The target is a PF08922 domain protein from Leptospira.

Target sequence: MNSVTIQFQATVWIYPGKGGWHFLTLPVKISKEIRTILDKTHRSWGMIPVLAKIGITSWNTSIFPEKNSIKYVLPLKANVRKKEKITVNQKVRVSITIQF

Starting minibinder: SMKEILEDIAERLVVARKSVDQGHKESYPLMILKAAENKAKANGLFIEEAKKHMEAVKKALSEKNFAQTMQNIQDFLDYLEEKFGGQ

Structure prediction before any mutation:
């Protein structure tokens, strides 16, 4: 079946609240490319399952659209952050693989 | 693993809370909440206490009490951590 792997860099930020959940915001160009692929495959622009990879760590997650923006966000699980020694405000290189 | 399943559920609850905070149309956080619910059901985690938490979230959301919705989602997250936490 078909898949697309996309690489980008993004800076880690924290969504405020108890537990302080960490996110990456996908660049505009990458977010537009994803939406184009979804349109070509007749899929909505909502939550999209992905296989994400940073360094040597891969994990299954989803990307989520932001309000009033074309951008998607990618949550960073605590386990991944511990393994790859990722901290807030760090710029990280990420790949995501989308199946369609 | 059970840890990964719980993290997936928590992830969706956090994103739902974030979407309410951002002022998304209510159908969007509801869709995310349903995805979390389905994940919990599929893995034997949607027991009576979890169901009560989800119903409280949905009720506050349907009443457009967004502050209460976000608090109820946080309470649900706290329940999951307390019940299954550290694992």

All structures and binding outcomes here are computed by a model, and none has been measured.

The first variant is Q22N, in helix 1 of the binder, where the glutamine hydrogen-bonds to target E66 and rests against K67. It is predicted to bind far worse, and the model no longer places the binder with confidence. Asparagine has the same amide on a side chain one carbon shorter, so it may simply fail to reach.

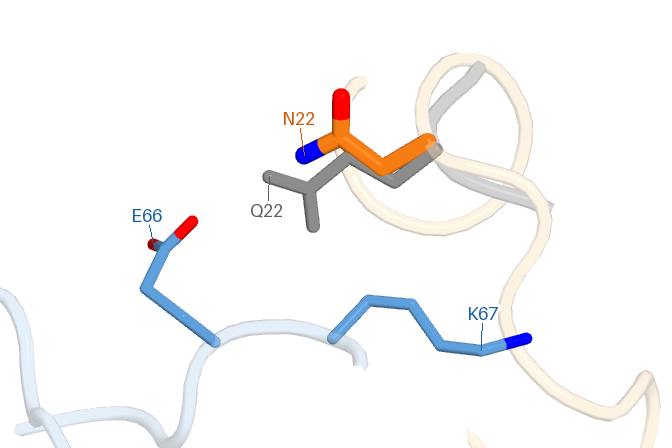
Q22N laid onto the earlier design's pose beside target E66 and K67, with the old side chain gray, the new one orange and target residues blue. The close-ups each come from a single predicted structure, whose polar contacts are dashed; the text follows the consensus of the predictions, so the two can differ.

H24M changes a binder loop residue that lies against target K67 and hydrogen-bonds to its backbone. The modelled interface deteriorates sharply. There is no reliable pose to inspect, but a flexible methionine probably cannot substitute for a flat ring with polar nitrogens.

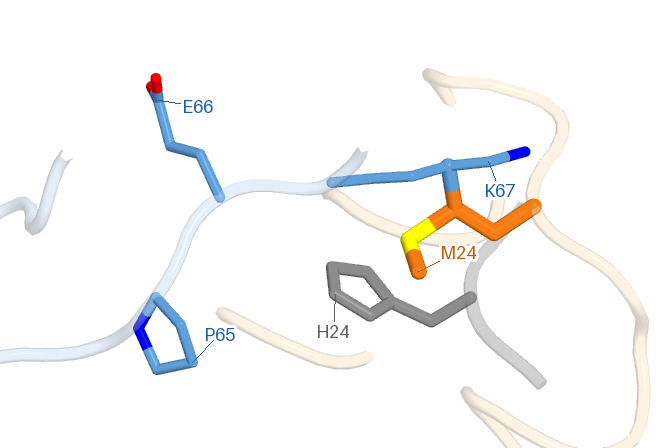
H24M beside target P65, E66 and K67.

K18L replaces a lysine in binder helix 1 that lies across target W13, Y15 and F23 and forms a salt bridge with E66. This variant is predicted to bind far better and becomes the working design. Leucine gives up the salt bridge and sits against Y15 and F23. Elsewhere, binder R12 meets target M47, binder D21 settles against Y15, and binder Q22 trades its earlier contacts for a hydrogen bond to the K67 backbone. The aromatic patch likely suits a compact hydrophobic group better than a charge that is costly to shield from water.

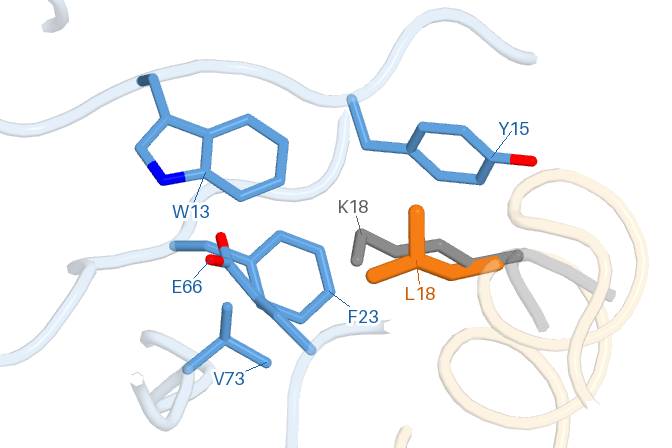
K18L among target W13, Y15, F23, E66 and V73.

E7L, earlier in the same helix, removes a glutamate that only grazes target W21, K77, A78 and N79. Predicted binding is much worse. Leucine contacts N79, but binder R12 leaves target M47 and binder Q22 loses its bond to the K67 backbone. A negative charge near target K77 may matter more than the light contact suggests.

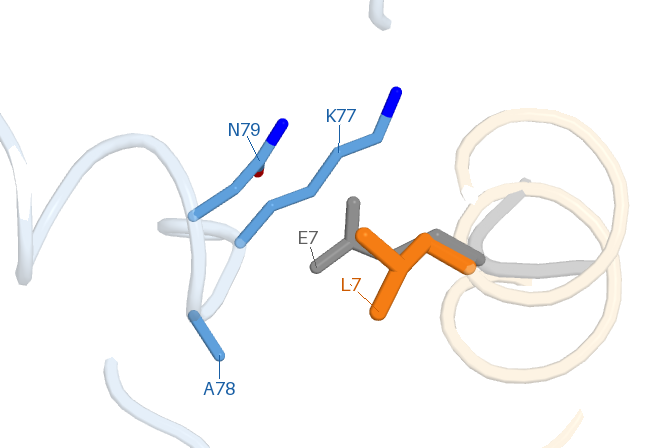
E7L next to target K77, A78 and N79.

L18F puts an aromatic ring where the binder's leucine meets target Y15 and F23. The modelled interface deteriorates badly, so leucine stays. Phenylalanine touches W13 and Y15 but not F23, while binder R17 loses its hydrogen bond to Y15 and binder R12 its contact with M47. The larger, rigid ring probably fits this patch poorly and displaces its neighbours.

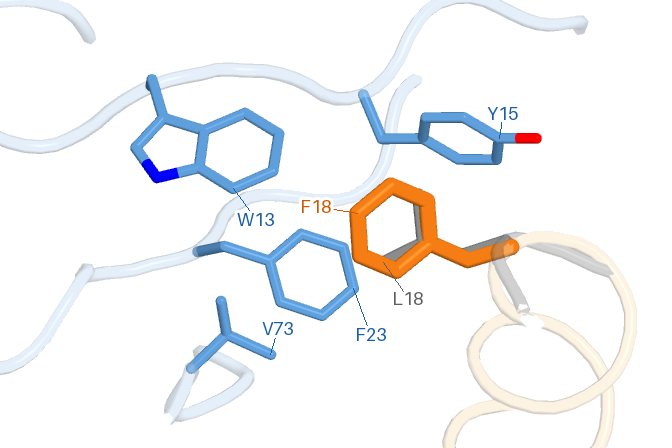
L18F with target W13, Y15, F23 and V73.

E7D shortens the binder glutamate that skims target W21, K77, A78 and N79. Predicted binding is about the same, and E7 is retained. Aspartate only brushes W21. Set beside the leucine result, this suggests that charge or polarity counts for more than reach here.

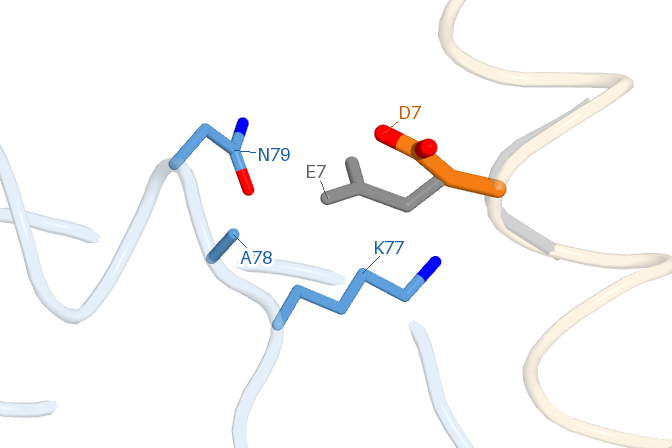
E7D near target K77, A78 and N79.

G23T adds a side chain to a binder loop glycine that makes only slight contact with target K67. The variant is predicted to bind far worse. Threonine does rest on K67, but binder Q22 and H24 lose their hydrogen bonds to the target backbone at K67 and, for H24, at P65. Glycine allows backbone angles that a branched residue resists, and the loop may need them to position its neighbours.

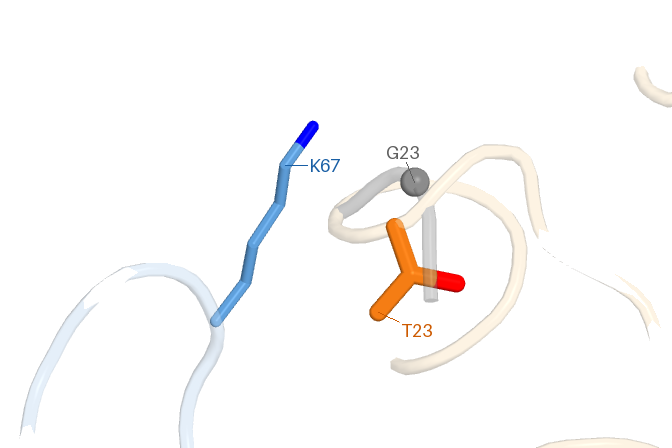
G23T beside target K67.

R12F swaps out an arginine in binder helix 1 that leans on target M47. The modelled interface improves, and the mutation joins K18L in the working design. Phenylalanine contacts both M47 and F64, and binder E11 gains a salt bridge with target K77. A nonpolar ring is plausibly a better partner for these greasy side chains than a charged guanidinium group.

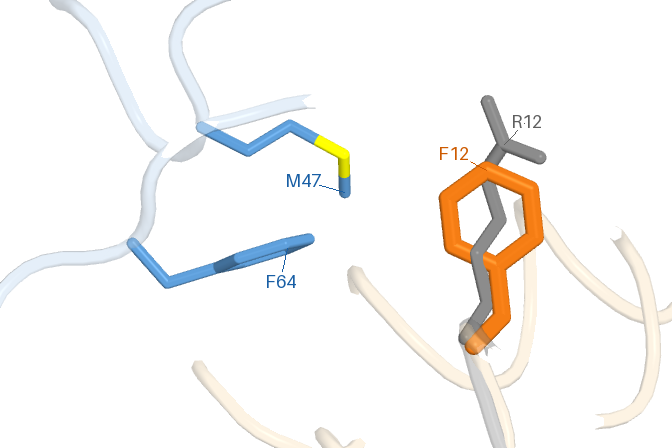
R12F with target M47 and F64.

F12M exchanges that ring, which sits against target M47 and F64, for a flexible hydrophobic chain. It is predicted to bind worse. Methionine keeps M47 but misses F64, and binder Y28 loses a hydrogen bond to the backbone of target G46. Arginine also missed F64, so reaching it may be what sets phenylalanine apart.

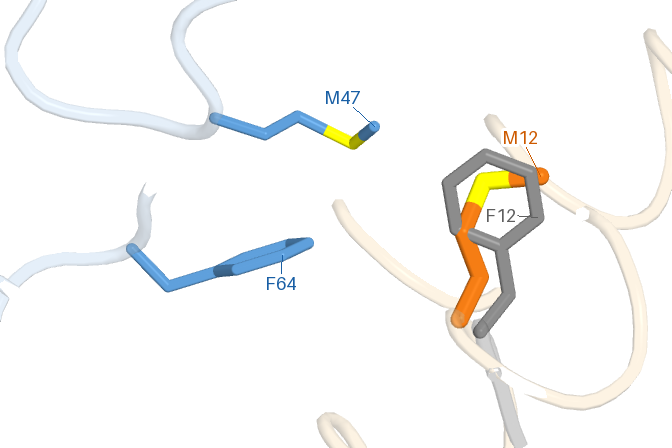
F12M with target M47 and F64.

H24W enlarges the binder's loop histidine, which touches target K67 and hydrogen-bonds to the backbone of P65 and K67. The modelled interface is about as good as before, and histidine stays. Tryptophan lacks those bonds but spreads over target W45, P65, E66 and K67. Broader packing seems to compensate, which methionine apparently could not manage.

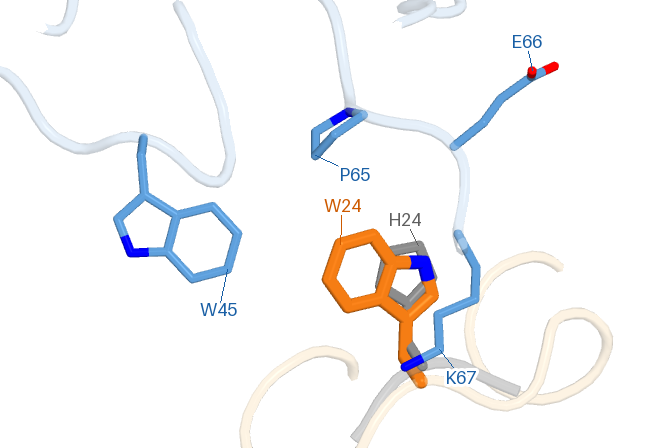
H24W among target W45, P65, E66 and K67.

R17E reverses a charge in binder helix 1, where arginine lies along target Y15 and hydrogen-bonds to both Y15 and the P16 backbone. Predicted binding hardly changes, and the mutation is not carried forward. Glutamate still lies against Y15 without the hydrogen bonds, so they probably contribute little.

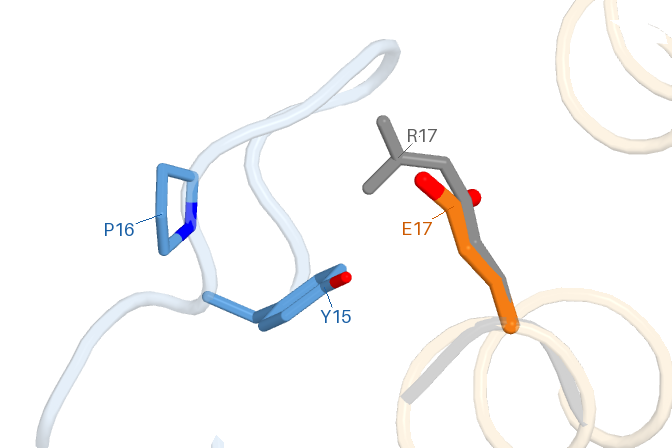
R17E beside target Y15 and P16.

H24Q puts an amide in place of the binder ring that bonds to the target backbone at P65 and K67. The modelled interface deteriorates. Glutamine keeps the P65 bond and still touches K67, but the K67 bond goes, as do the contacts of binder Y28 and M31 with target G46 (a backbone hydrogen bond and packing, respectively). Taken together, the substitutions at position 24 suggest a preference for an aromatic ring over a flexible chain.

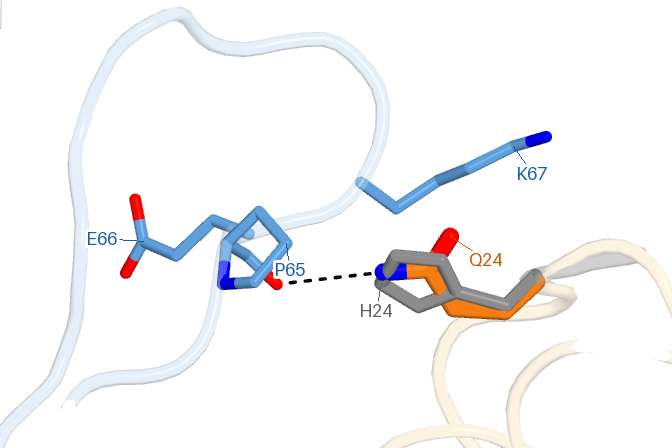
H24Q next to target P65, E66 and K67.

L18Y alters the binder leucine that, in the current working design, touches target W13, Y15 and F23. This variant is predicted to bind worse. Tyrosine contacts W13, Y15 and E66 and hydrogen-bonds to E66, but like phenylalanine it misses F23. Binder R17 also loses its packing on Y15 and its bond to P16, and binder Y28 its bond to G46. The new hydrogen bond apparently does not repay a poorer fit.

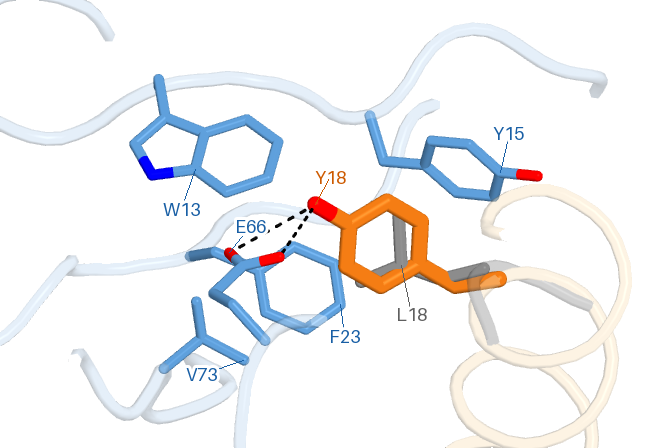
L18Y among target W13, Y15, F23, E66 and V73.

Q74M is in binder helix 4, where glutamine rests against the target's K18. Predicted binding stays level, so Q74 remains. Methionine makes the same contact, and binder D78 now also presses on that lysine. Extra hydrophobicity seems to offer little here.

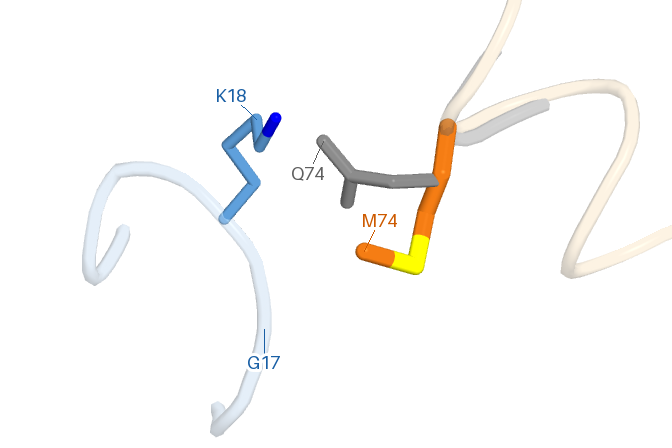
Q74M near target G17 and K18.

V14W places a much larger side chain in binder helix 1, where valine touches target W21 and F23. The variant is predicted to bind better, and the working design now carries R12F/V14W/K18L. Tryptophan contacts target Y15 and W21 and the loop between them, from G17 through G20. Binder E7 gains packing and a backbone hydrogen bond at target A78, although binder K3 comes near the like charge of target K82 and binder Y28 loses its bond to G46. A glycine-rich loop leaves its backbone exposed, which likely gives the broad indole a surface that valine cannot reach.

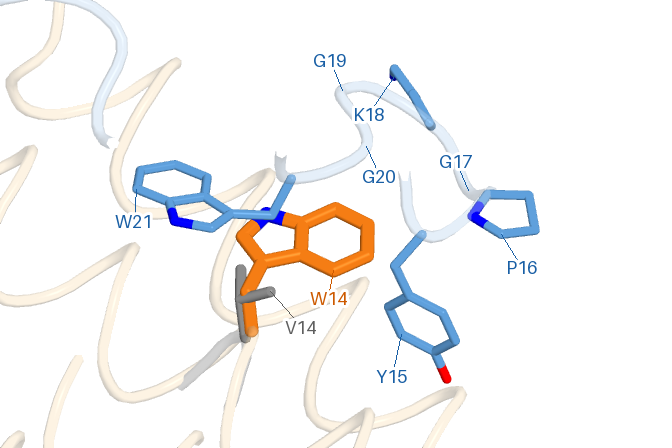
V14W with the target stretch from Y15 to W21.

Q74D introduces an acid where the binder's glutamine now hydrogen-bonds to the backbone of target K18. The modelled interface neither improves nor deteriorates appreciably, and glutamine is kept. Aspartate finds no stable partner despite the nearby lysine. Binder L18, Q22 and Y28 also lose contacts with target W13, K67 and G46, respectively, and the contacts do not explain why this costs so little.

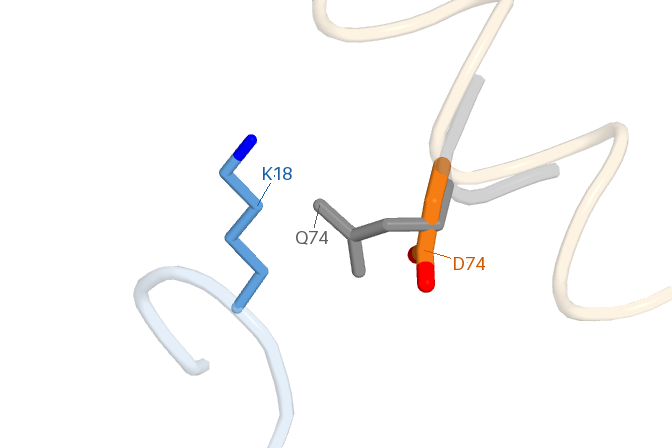
Q74D near target K18.

A35V adds bulk in binder helix 2, at an alanine on the fringe of target M47. Predicted binding is essentially unchanged, and alanine stays. Valine also only grazes M47, so the position is probably too peripheral for a small increase in size to matter.

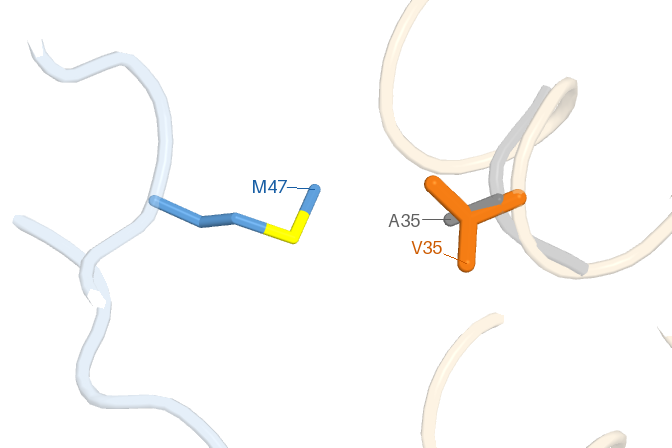
A35V beside target M47.

E4R flips a charge near the start of binder helix 1, where glutamate lightly touches target N79. The variant is predicted to bind about equally well and is not adopted. Arginine lies against N79 and hydrogen-bonds to it, but also approaches the positive charge of target K83. The gain and the repulsion may cancel.

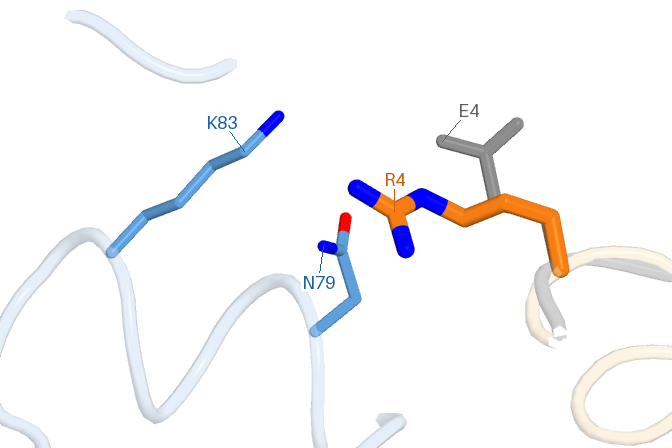
E4R with target N79 and K83.

E11L replaces a glutamate in binder helix 1 that contacts target W21 and P75, hydrogen-bonds to T61 and forms a salt bridge with K77. The modelled interface holds steady, and E11 stays. Leucine nestles against W21, F64, P75 and K77. Binder Y28 regains its bond to target G46 and binder Q74 rests on target K18, while binder E7 and W14 lose contact with target N79 and G19, respectively. Added nonpolar packing appears to balance the lost polar interactions.

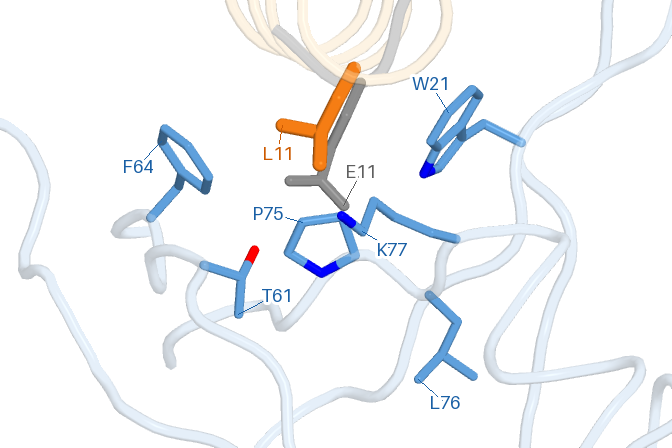
E11L among target W21, T61, F64, P75, L76 and K77.

The best design overall is R12F/V14W/K18L. It is predicted to bind far better than the start, and its interface is modelled with confidence.

Final sequence: SMKEILEDIAEFLWVARLSVDQGHKESYPLMILKAAENKAKANGLFIEEAKKHMEAVKKALSEKNFAQTMQNIQDFLDYLEEKFGGQ

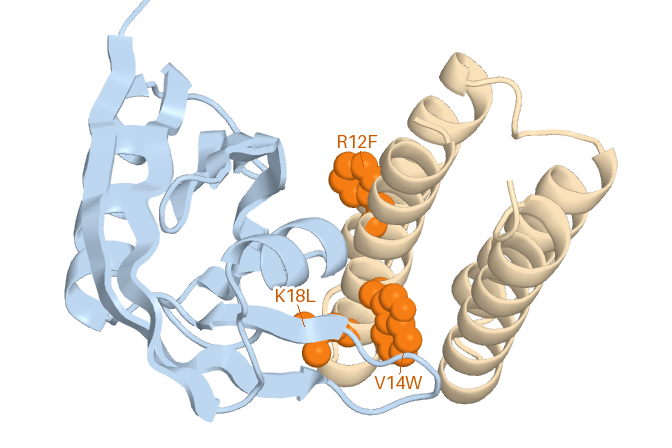
The whole final complex, with the target pale blue, the binder pale orange and the side chains of R12F/V14W/K18L as orange spheres.

Against this target, the predictions favor a helix 1 face whose hydrophobic side chains each match the shape of their patch. That means leucine at binder position 18 for target W13, Y15 and F23, phenylalanine at 12 to reach target F64, and tryptophan at 14 for target Y15, W21 and the glycine-rich loop between them. Binder A10 and V15 complete this face, and Y28, M31 and I32 of helix 2 cover the area around target G46, M47, F64 and P65, though none of these binder positions was varied.

Along target P65 to K67, the predictions favor keeping binder Q22 at full length, G23 as glycine and a ring at 24, either histidine or tryptophan. Near target K77 they favor an acid at binder position 7, while position 11 accepts glutamate or leucine. Binder positions 4, 17, 35 and 74 tolerate the substitutions tried, with no clear predicted gain.

The binder residues to avoid, on these predictions, are lysine, phenylalanine or tyrosine at 18, arginine or methionine at 12, leucine at 7, asparagine at 22, threonine at 23, and methionine or glutamine at 24.